# An arginine, a tryptophan and the ground between: a nanobody on a thioredoxin-like fold

## The site and the starting binder

One residue catches the eye first on this target: an arginine on a helix, its positive charge facing the binder. The target is a thioredoxin-like fold domain-containing protein from a Chloroflexota bacterium, and the binder is a nanobody.

Target sequence: MDMFGDFQCPACGEFARTIEPMFMQRYVDTGKVAFVWHDYTWIGDESVTAAQAARCAGRQGQFWAYHDYLYGHQRGENAGQFSRANLEAFAGVLGLDTTAFNLCMELEPDVSAIRESLNRGLARGVEVTPSFLINGDLKIGAPPINRLAALVDAYLARSPAP

Starting binder sequence: QVKLEESGGGLVQAGGSLRLSCAASGSLGRYNLMGWFRQAPGKEREFVADIEGRTGSTYYADSVKGRFTIYRDNYKNTVYLQMNSLKPEDTAVYYCNALEIGVQRVYWGQGTQVTVSS

Structure prediction before any mutation:
Amino acid sequence: MDMFGDFQCPACGEFARTIEPMFMQRYVDTGKVAFVWHDYTWIGDESVTAAQAARCAGRQGQFWAYHDYLYGHQRGENAGQFSRANLEAFAGVLGLDTTAFNLCMELEPDVSAIRESLNRGLARGVEVTPSFLINGDLKIGAPPINRLAALVDAYLARSPAP
Amino acid sequence: QVKLEESGGGLVQAGGSLRLSCAASGSLGRYNLMGWFRQAPGKEREFVADIEGRTGSTYYADSVKGRFTIYRDNYKNTVYLQMNSLKPEDTAVYYCNALEIGVQRVYWGQGTQVTVSS
């Protein structure tokens, strides 16, 4: 399952806190489904900065820990919550190598990849976050876990797990 | 509310040039990104170029780098795509889009046809 999200998006945050943990346990941790994150940085400049920060954490093997931390600490949109200073402080709270993290934030090595990811989402017809590709089919928004499970189970029945 | 109006499409011979225009309702400073996508018959829509509303920073698909230039006129609230050295592979419907700052909404124009004859 591919997810298109923005770290400033409140609906993405609701999904990450309420649905994603159960989805991970049922389908991803069991090896039935691959879950792939795609940046869709459409809300503003802090979306791009937050996406860069998560990728900097990813360089230390901590992408999902940082991803979950950001969604646990949303406070408005384009309002300074995901300033570079705050994002570097979050890396410290998570016990990352802050020297390496802060250098990554200074160099911004992924800005083109983040912009390209947004443009791929736009080209695919994504017009809201969160949006999902489930077996190549675009789904708008985050359904309740029971409906998401029914959709995924239906696709697994047609295309048995490897 | 936001309306994007594309123009400048047409038929041109390979090696020729066209300029597409996308007129936006309201100031360009209200948009995070404005850009161009294209879709050829039987193919998926693909990114062409975009420009940031505040900084003017541009980004291009590899297939158009060096041939296409995106730019804006803040006075006319218009984004332009200058297309030079056109190839038959550039034949598509070209769509303008815009992402409004602070509003979680994508706006698309109606499309303008570009046809490049060999």

Numbering runs sequentially along each chain. The arginine is target R115. In the starting model, binder D50 and E52 pair with its charge, S57 hydrogen-bonds to it, and Y59 lies against it. Further along, binder L99 and V106 meet target L122, while Q104 rests on the loop at W42 and I43.

Nothing here has been measured in a lab: the structures are computed, and each effect is called from a prediction model's own score for the interface. In each round, replacements are tried on the incumbent, the best design so far.

## The third loop, along W42 and E77

Round one is V106I, in the binder's third loop. V106 sits against target W42, L122 and E127. The model suggests that V106I leaves affinity for the target lower than before, so the incumbent stays. The isoleucine keeps the same three neighbors, and the contacts don't explain the drop.

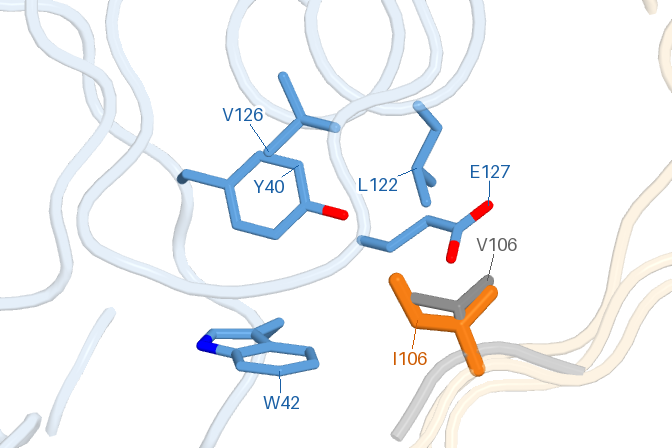
Close-up of V106I, old side chain gray, new one orange, with target residues Y40, W42, L122, V126 and E127 in blue. These views use one predicted model apiece and draw its polar contacts as dashes; the text follows the consensus of the predictions, so the two can differ.

Round two brings three replacements: E52D, G102N and Q104K. E52 pairs with R115, G102 grazes I43, E77 and N78, and Q104 lies on W42 and I43. What the triple variant does to predicted binding, relative to the incumbent, is improve it, and it becomes the new incumbent. K104 keeps its old neighbors and gains a salt bridge with target E77, a sensible match of opposite charges. D52, however, loses its pairing with R115, and N102 only grazes N78. The round can't say which replacement earns the gain.

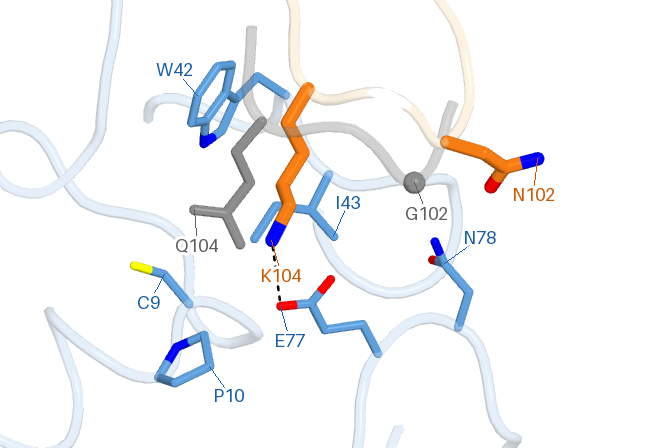
Close-up of Q104K and G102N, with target residues C9, P10, W42, I43, E77 and N78.

Round three returns to position 106 with V106L; the valine still touches W42, L122 and E127. If the binder is given V106L, it will likely bind the target worse, and the incumbent holds. L106 reaches L122 and E127 but not W42. Nearby, L99 loses L118 and W108 loses its hydrogen bond to E127. Leucine's different shape probably disturbs the fit here.

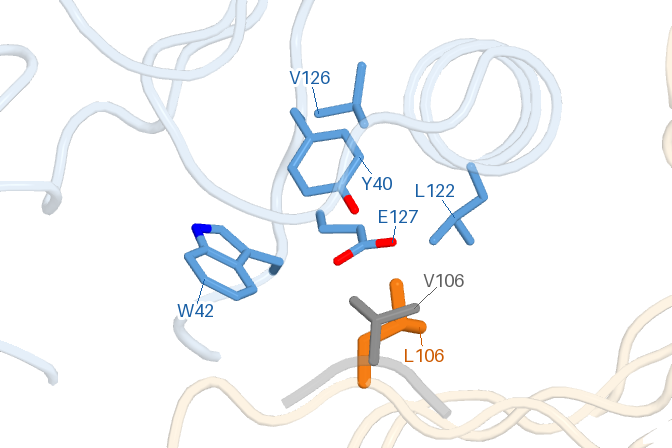
Close-up of V106L, with target residues Y40, W42, L122, V126 and E127.

Round four is V106D, at that same valine between W42, L122 and E127. The model suggests that V106D leaves affinity for the target far lower than before; the incumbent is unchanged. The model can't place this variant with any confidence. A likely reason is charge: aspartate would sit among greasy side chains and near E127, which is also negative.

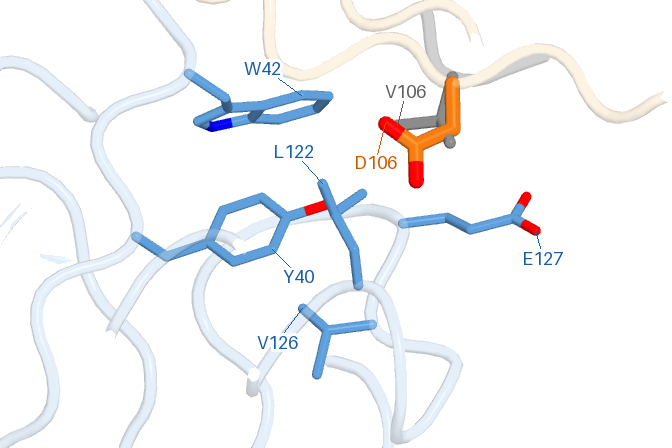
Close-up of V106D, laid onto the earlier design's pose, with target residues Y40, W42, L122, V126 and E127.

## The second loop, around R115 and D45

Round five combines L33N, D50Y and R54T. L33, in the first loop, grazes R115 and L118. D50 pairs with R115 and hydrogen-bonds to N119, while R54 pairs with target D45. What the triple variant does to predicted binding, relative to the incumbent, is reduce it severely, so it is dropped. Y50 only skims N119 and L122, T54 and N33 hold nothing steadily, and S57 loses its hydrogen bonds to R115. Y59 does gain one there. Losing two charge pairs probably matters, though the replacements can't be separated.

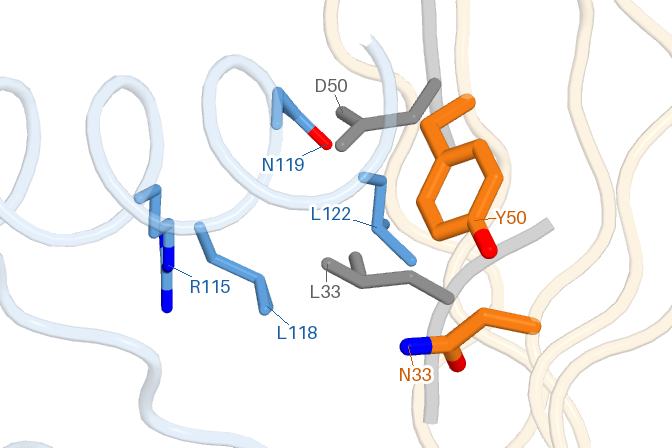
Close-up of D50Y and L33N, with target residues R115, L118, N119 and L122.

Round six is T58V alone. T58 only skims R115. If the binder is given T58V, it will likely bind the target no differently, and the incumbent remains. V58 skims R115 just as lightly, while framework residue E44 gains a salt bridge with target R124. Valine is close to threonine in size, and this spot seems to ask little of the side chain.

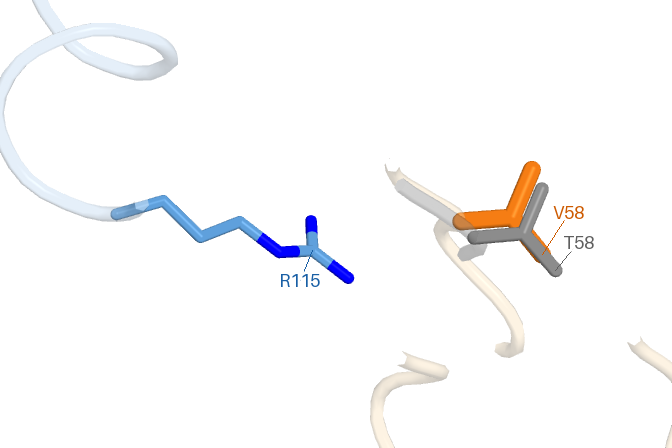
Close-up of T58V, with target residue R115.

## Across the helix, from L122 to D45

Round seven is L99E, in the third loop, where L99 rests on target L118 and L122. The model suggests that L99E leaves affinity for the target far lower than before. The incumbent stays, and the variant has no placement the model trusts. Glutamate probably pays a price for putting a charge against two leucines.

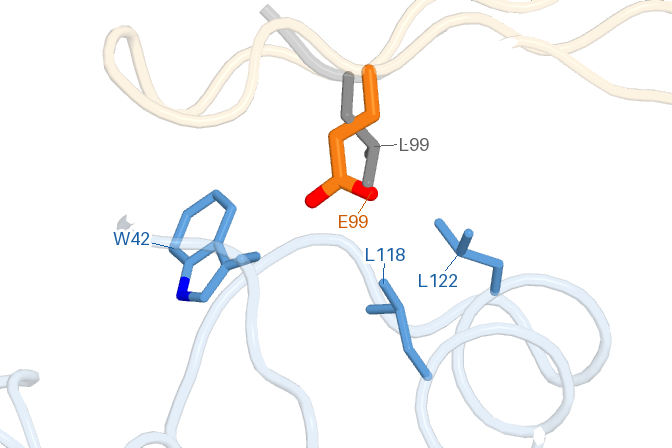
Close-up of L99E, with target residues W42, L118 and L122.

Round eight joins R54Y, Y59F and L99P. R54 pairs with D45, Y59 lies on R115 and E116, and L99 covers L118 and L122. What the triple variant does to predicted binding, relative to the incumbent, is reduce it drastically; it goes no further. Again the model offers no reliable placement, so there are no new contacts to read. Tyrosine can't replace arginine's positive charge opposite D45, but that is only one candidate cause among three replacements.

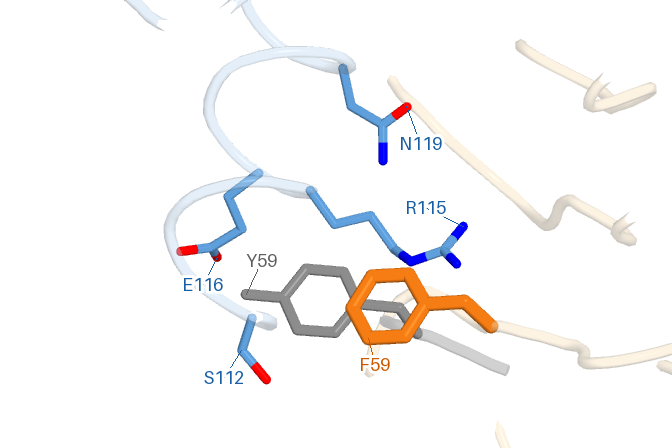
Close-up of Y59F, with target residues S112, R115, E116 and N119.

Round nine is I51Y, R54G and T58M. I51 and T58 both graze R115, and R54 holds D45. If the binder is given all three, it will likely bind the target worse, so the incumbent holds. Y51 and M58 still only graze R115, and G54 leaves D45 unpaired. F37 loses N119, and R45 loses its hydrogen bond to the backbone of L122. The missing charge pair is a plausible cause, not an isolated one.

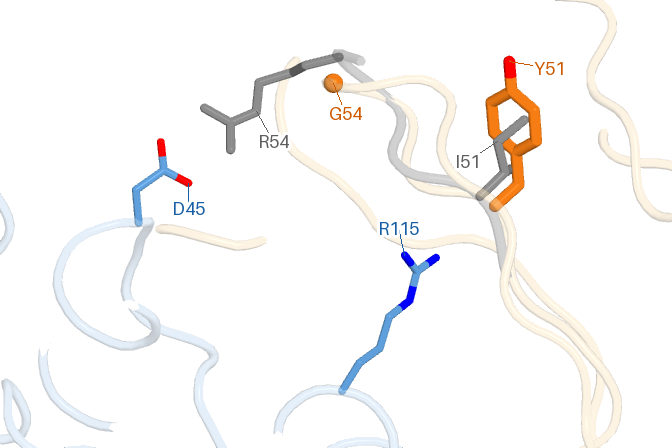
Close-up of I51Y and R54G, with target residues D45 and R115.

Round ten is R54M, Y59S and N97Y. R54 pairs with D45, Y59 covers R115 and E116, and N97 brushes L122. The model suggests that this trio leaves affinity for the target lower than before, and the incumbent stands. There are gains: Y97 settles on L122, I101 meets W42, and binder Y31 contacts and hydrogen-bonds to D45. But M54 has no steady partner, S59 keeps only R115, and D50 loses N119. Methionine brings no charge to D45, which may outweigh the new contacts.

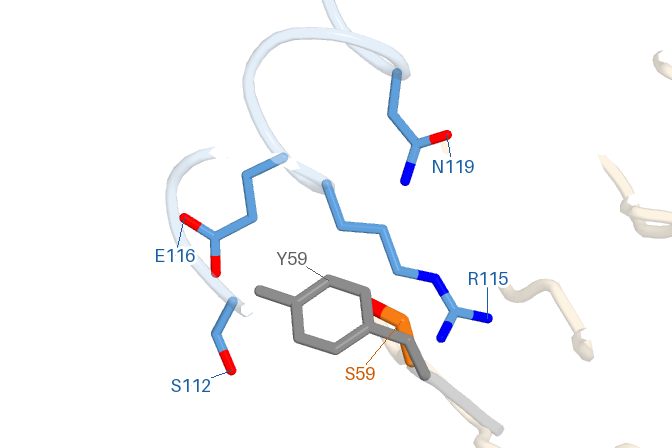
Close-up of Y59S, with target residues S112, R115, E116 and N119.

Round eleven is I51Q, R54K and V106G. I51 skims R115, R54 pairs with D45, and V106 touches W42, L122 and E127. What the trio does to predicted binding, relative to the incumbent, is essentially nothing, so no change is carried forward. K54 keeps the salt bridge with D45, as its positive charge allows. G106 loses its steady contacts, but Y31 reaches D45 and I101 reaches W42, which may compensate.

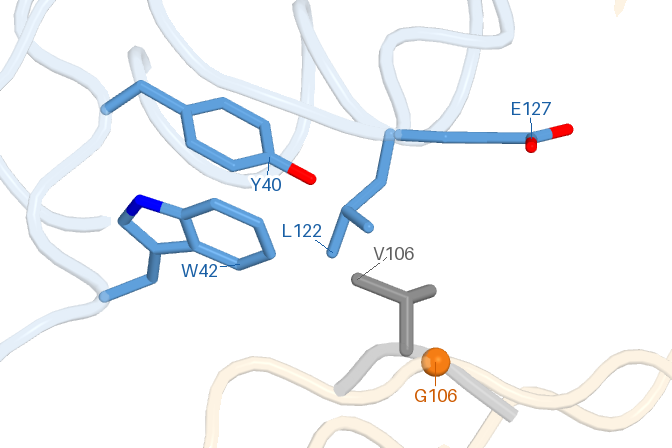
Close-up of V106G, with target residues Y40, W42, L122 and E127.

Round twelve is V106Y, tested alone where the valine meets W42, L122 and E127. If the binder is given V106Y, it will likely bind the target worse; the incumbent stays. The tyrosine keeps all three neighbors and adds Y40, with a hydrogen bond. Meanwhile L99 loses L118 and L122, and F37 loses N119. The larger ring probably costs its neighbors more than it gains.

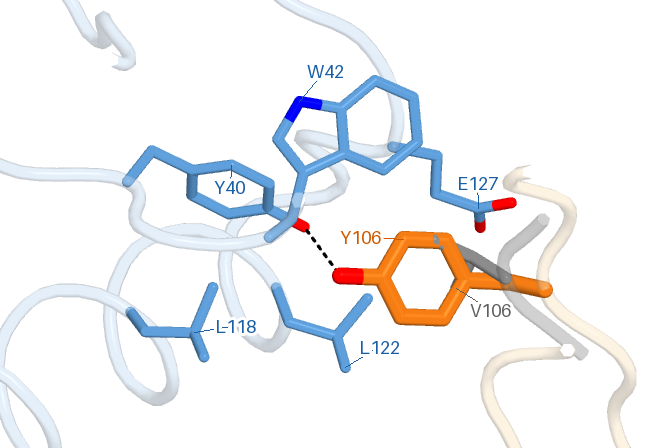
Close-up of V106Y, with target residues Y40, W42, L118, L122 and E127.

## The three loops together, from G44 to L122

Round thirteen is N32Y, in the first loop, where N32 just brushes G44. The model suggests that N32Y leaves affinity for the target where it was, and the incumbent remains. Y32 now rests on W42 and G44, and Y59 hydrogen-bonds to E116. Against that, R45 loses its bonds to the backbone of L122 and A123, D50 loses N119, and D52 comes near D45, like charge to like. Gains and losses plausibly cancel.

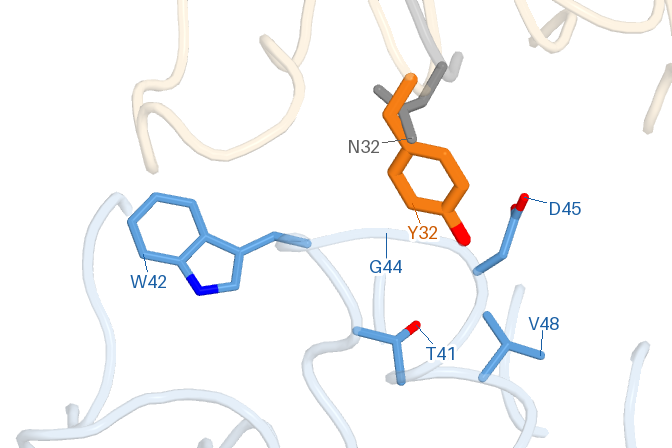
Close-up of N32Y, with target residues T41, W42, G44, D45 and V48.

Round fourteen is S57E, T58I and L99A. S57 hydrogen-bonds to R115, T58 skims it, and L99 covers L118 and L122. What the trio does to predicted binding, relative to the incumbent, is essentially nothing, and the incumbent stays. E57 trades hydrogen bonds for a salt bridge with R115, a natural charge match. A99 keeps L122 but is too small to hold L118 as well. I58 has no steady contact.

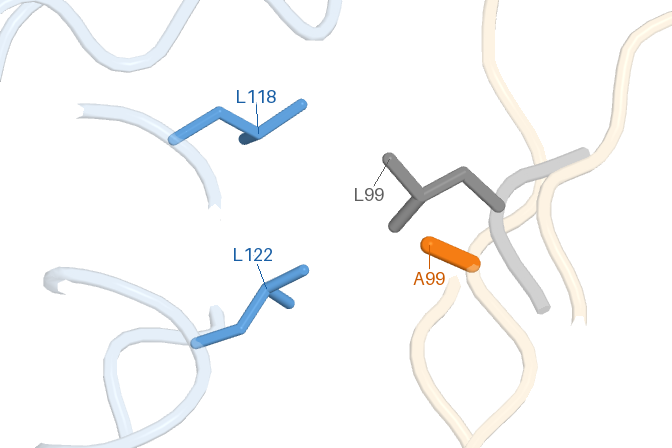
Close-up of L99A, with target residues L118 and L122.

Round fifteen is R30S, in the first loop. R30 has no steady contact with the target. If the binder is given R30S, it will likely bind the target better, and it becomes the new incumbent. S30 touches nothing either, but next door Y31 now rests on G44 and D45 and hydrogen-bonds to D45. L99 gives up L122. The benefit may come indirectly through Y31, though similar Y31 contacts appear in earlier rounds without a gain.

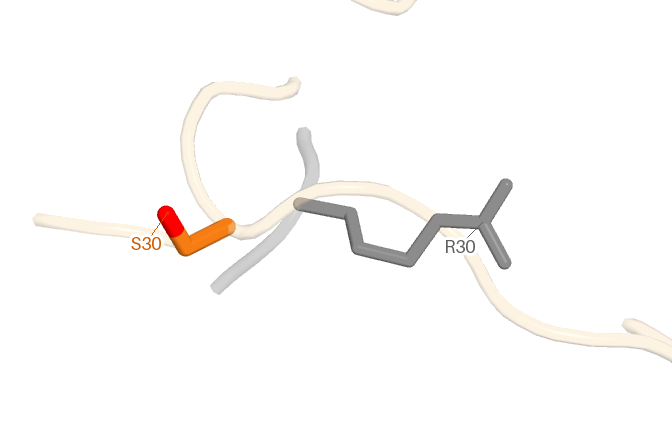
Close-up of R30S, where no target residue is close enough to be drawn.

Round sixteen is R54Y, S57F and L99M. R54 pairs with D45, S57 hydrogen-bonds to R115, and L99 now sits on W42 and L118. The model suggests that the trio leaves affinity for the target far lower than before, so the incumbent holds. M99 actually touches more: Y40, W42, L118 and L122. But Y54 has no steady partner and F57 merely grazes R115. Lost polar and charged contacts are the likelier cause, shared between two positions.

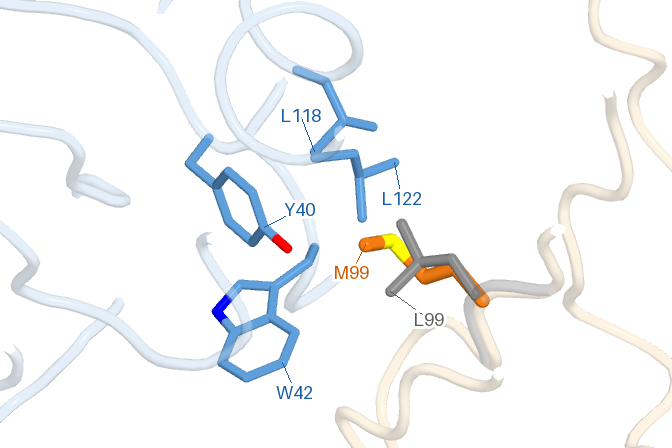
Close-up of L99M, with target residues Y40, W42, L118 and L122.

## The finished interface

The overall best is the round-fifteen design: the start plus R30S, E52D, G102N and Q104K. It is predicted to bind far better than the start.

Final binder sequence: QVKLEESGGGLVQAGGSLRLSCAASGSLGSYNLMGWFRQAPGKEREFVADIDGRTGSTYYADSVKGRFTIYRDNYKNTVYLQMNSLKPEDTAVYYCNALEINVKRVYWGQGTQVTVSS

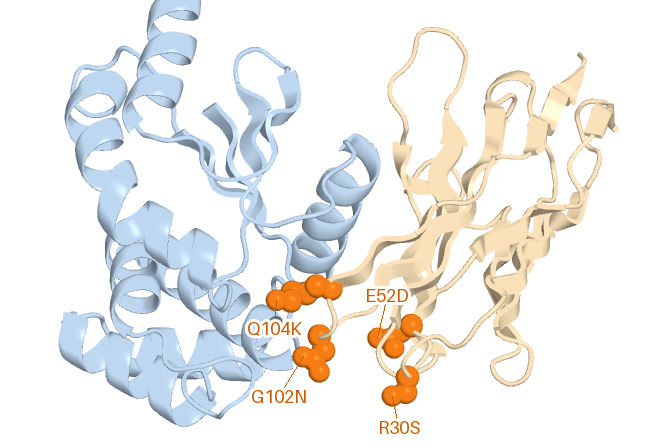
The whole final complex, target pale blue and binder pale orange, with the side chains that differ from the start as orange spheres.

## What this target wants from a binder

The predictions favor answering charge with charge. R115 wants an acid, as at D50, with small polar S57 beside it; glutamate at 57 also holds R115 in a group that breaks even. D45 wants a positive side chain at 54: lysine appears in a group that holds level, while every group without a base there falls. E77 suits K104, though that lysine arrives with two other changes.

Between the charges, the surface is greasy. Position 99 favors a hydrophobic side chain and should avoid glutamate. Alanine sits in a group that holds level, so leucine's full size may not be essential. At 106, valine is the safest choice: isoleucine, leucine and tyrosine each lower the prediction, and aspartate does so severely. Glycine survives only in a mixed group, so its own effect stays open.

Y59 is worth keeping, though its replacements are tested only in company. Position 58 tolerates valine, and 32 accepts tyrosine without gain. Serine at 30 is favored even without touching the target. And a longer list of contacts, as V106Y shows, doesn't guarantee a better prediction.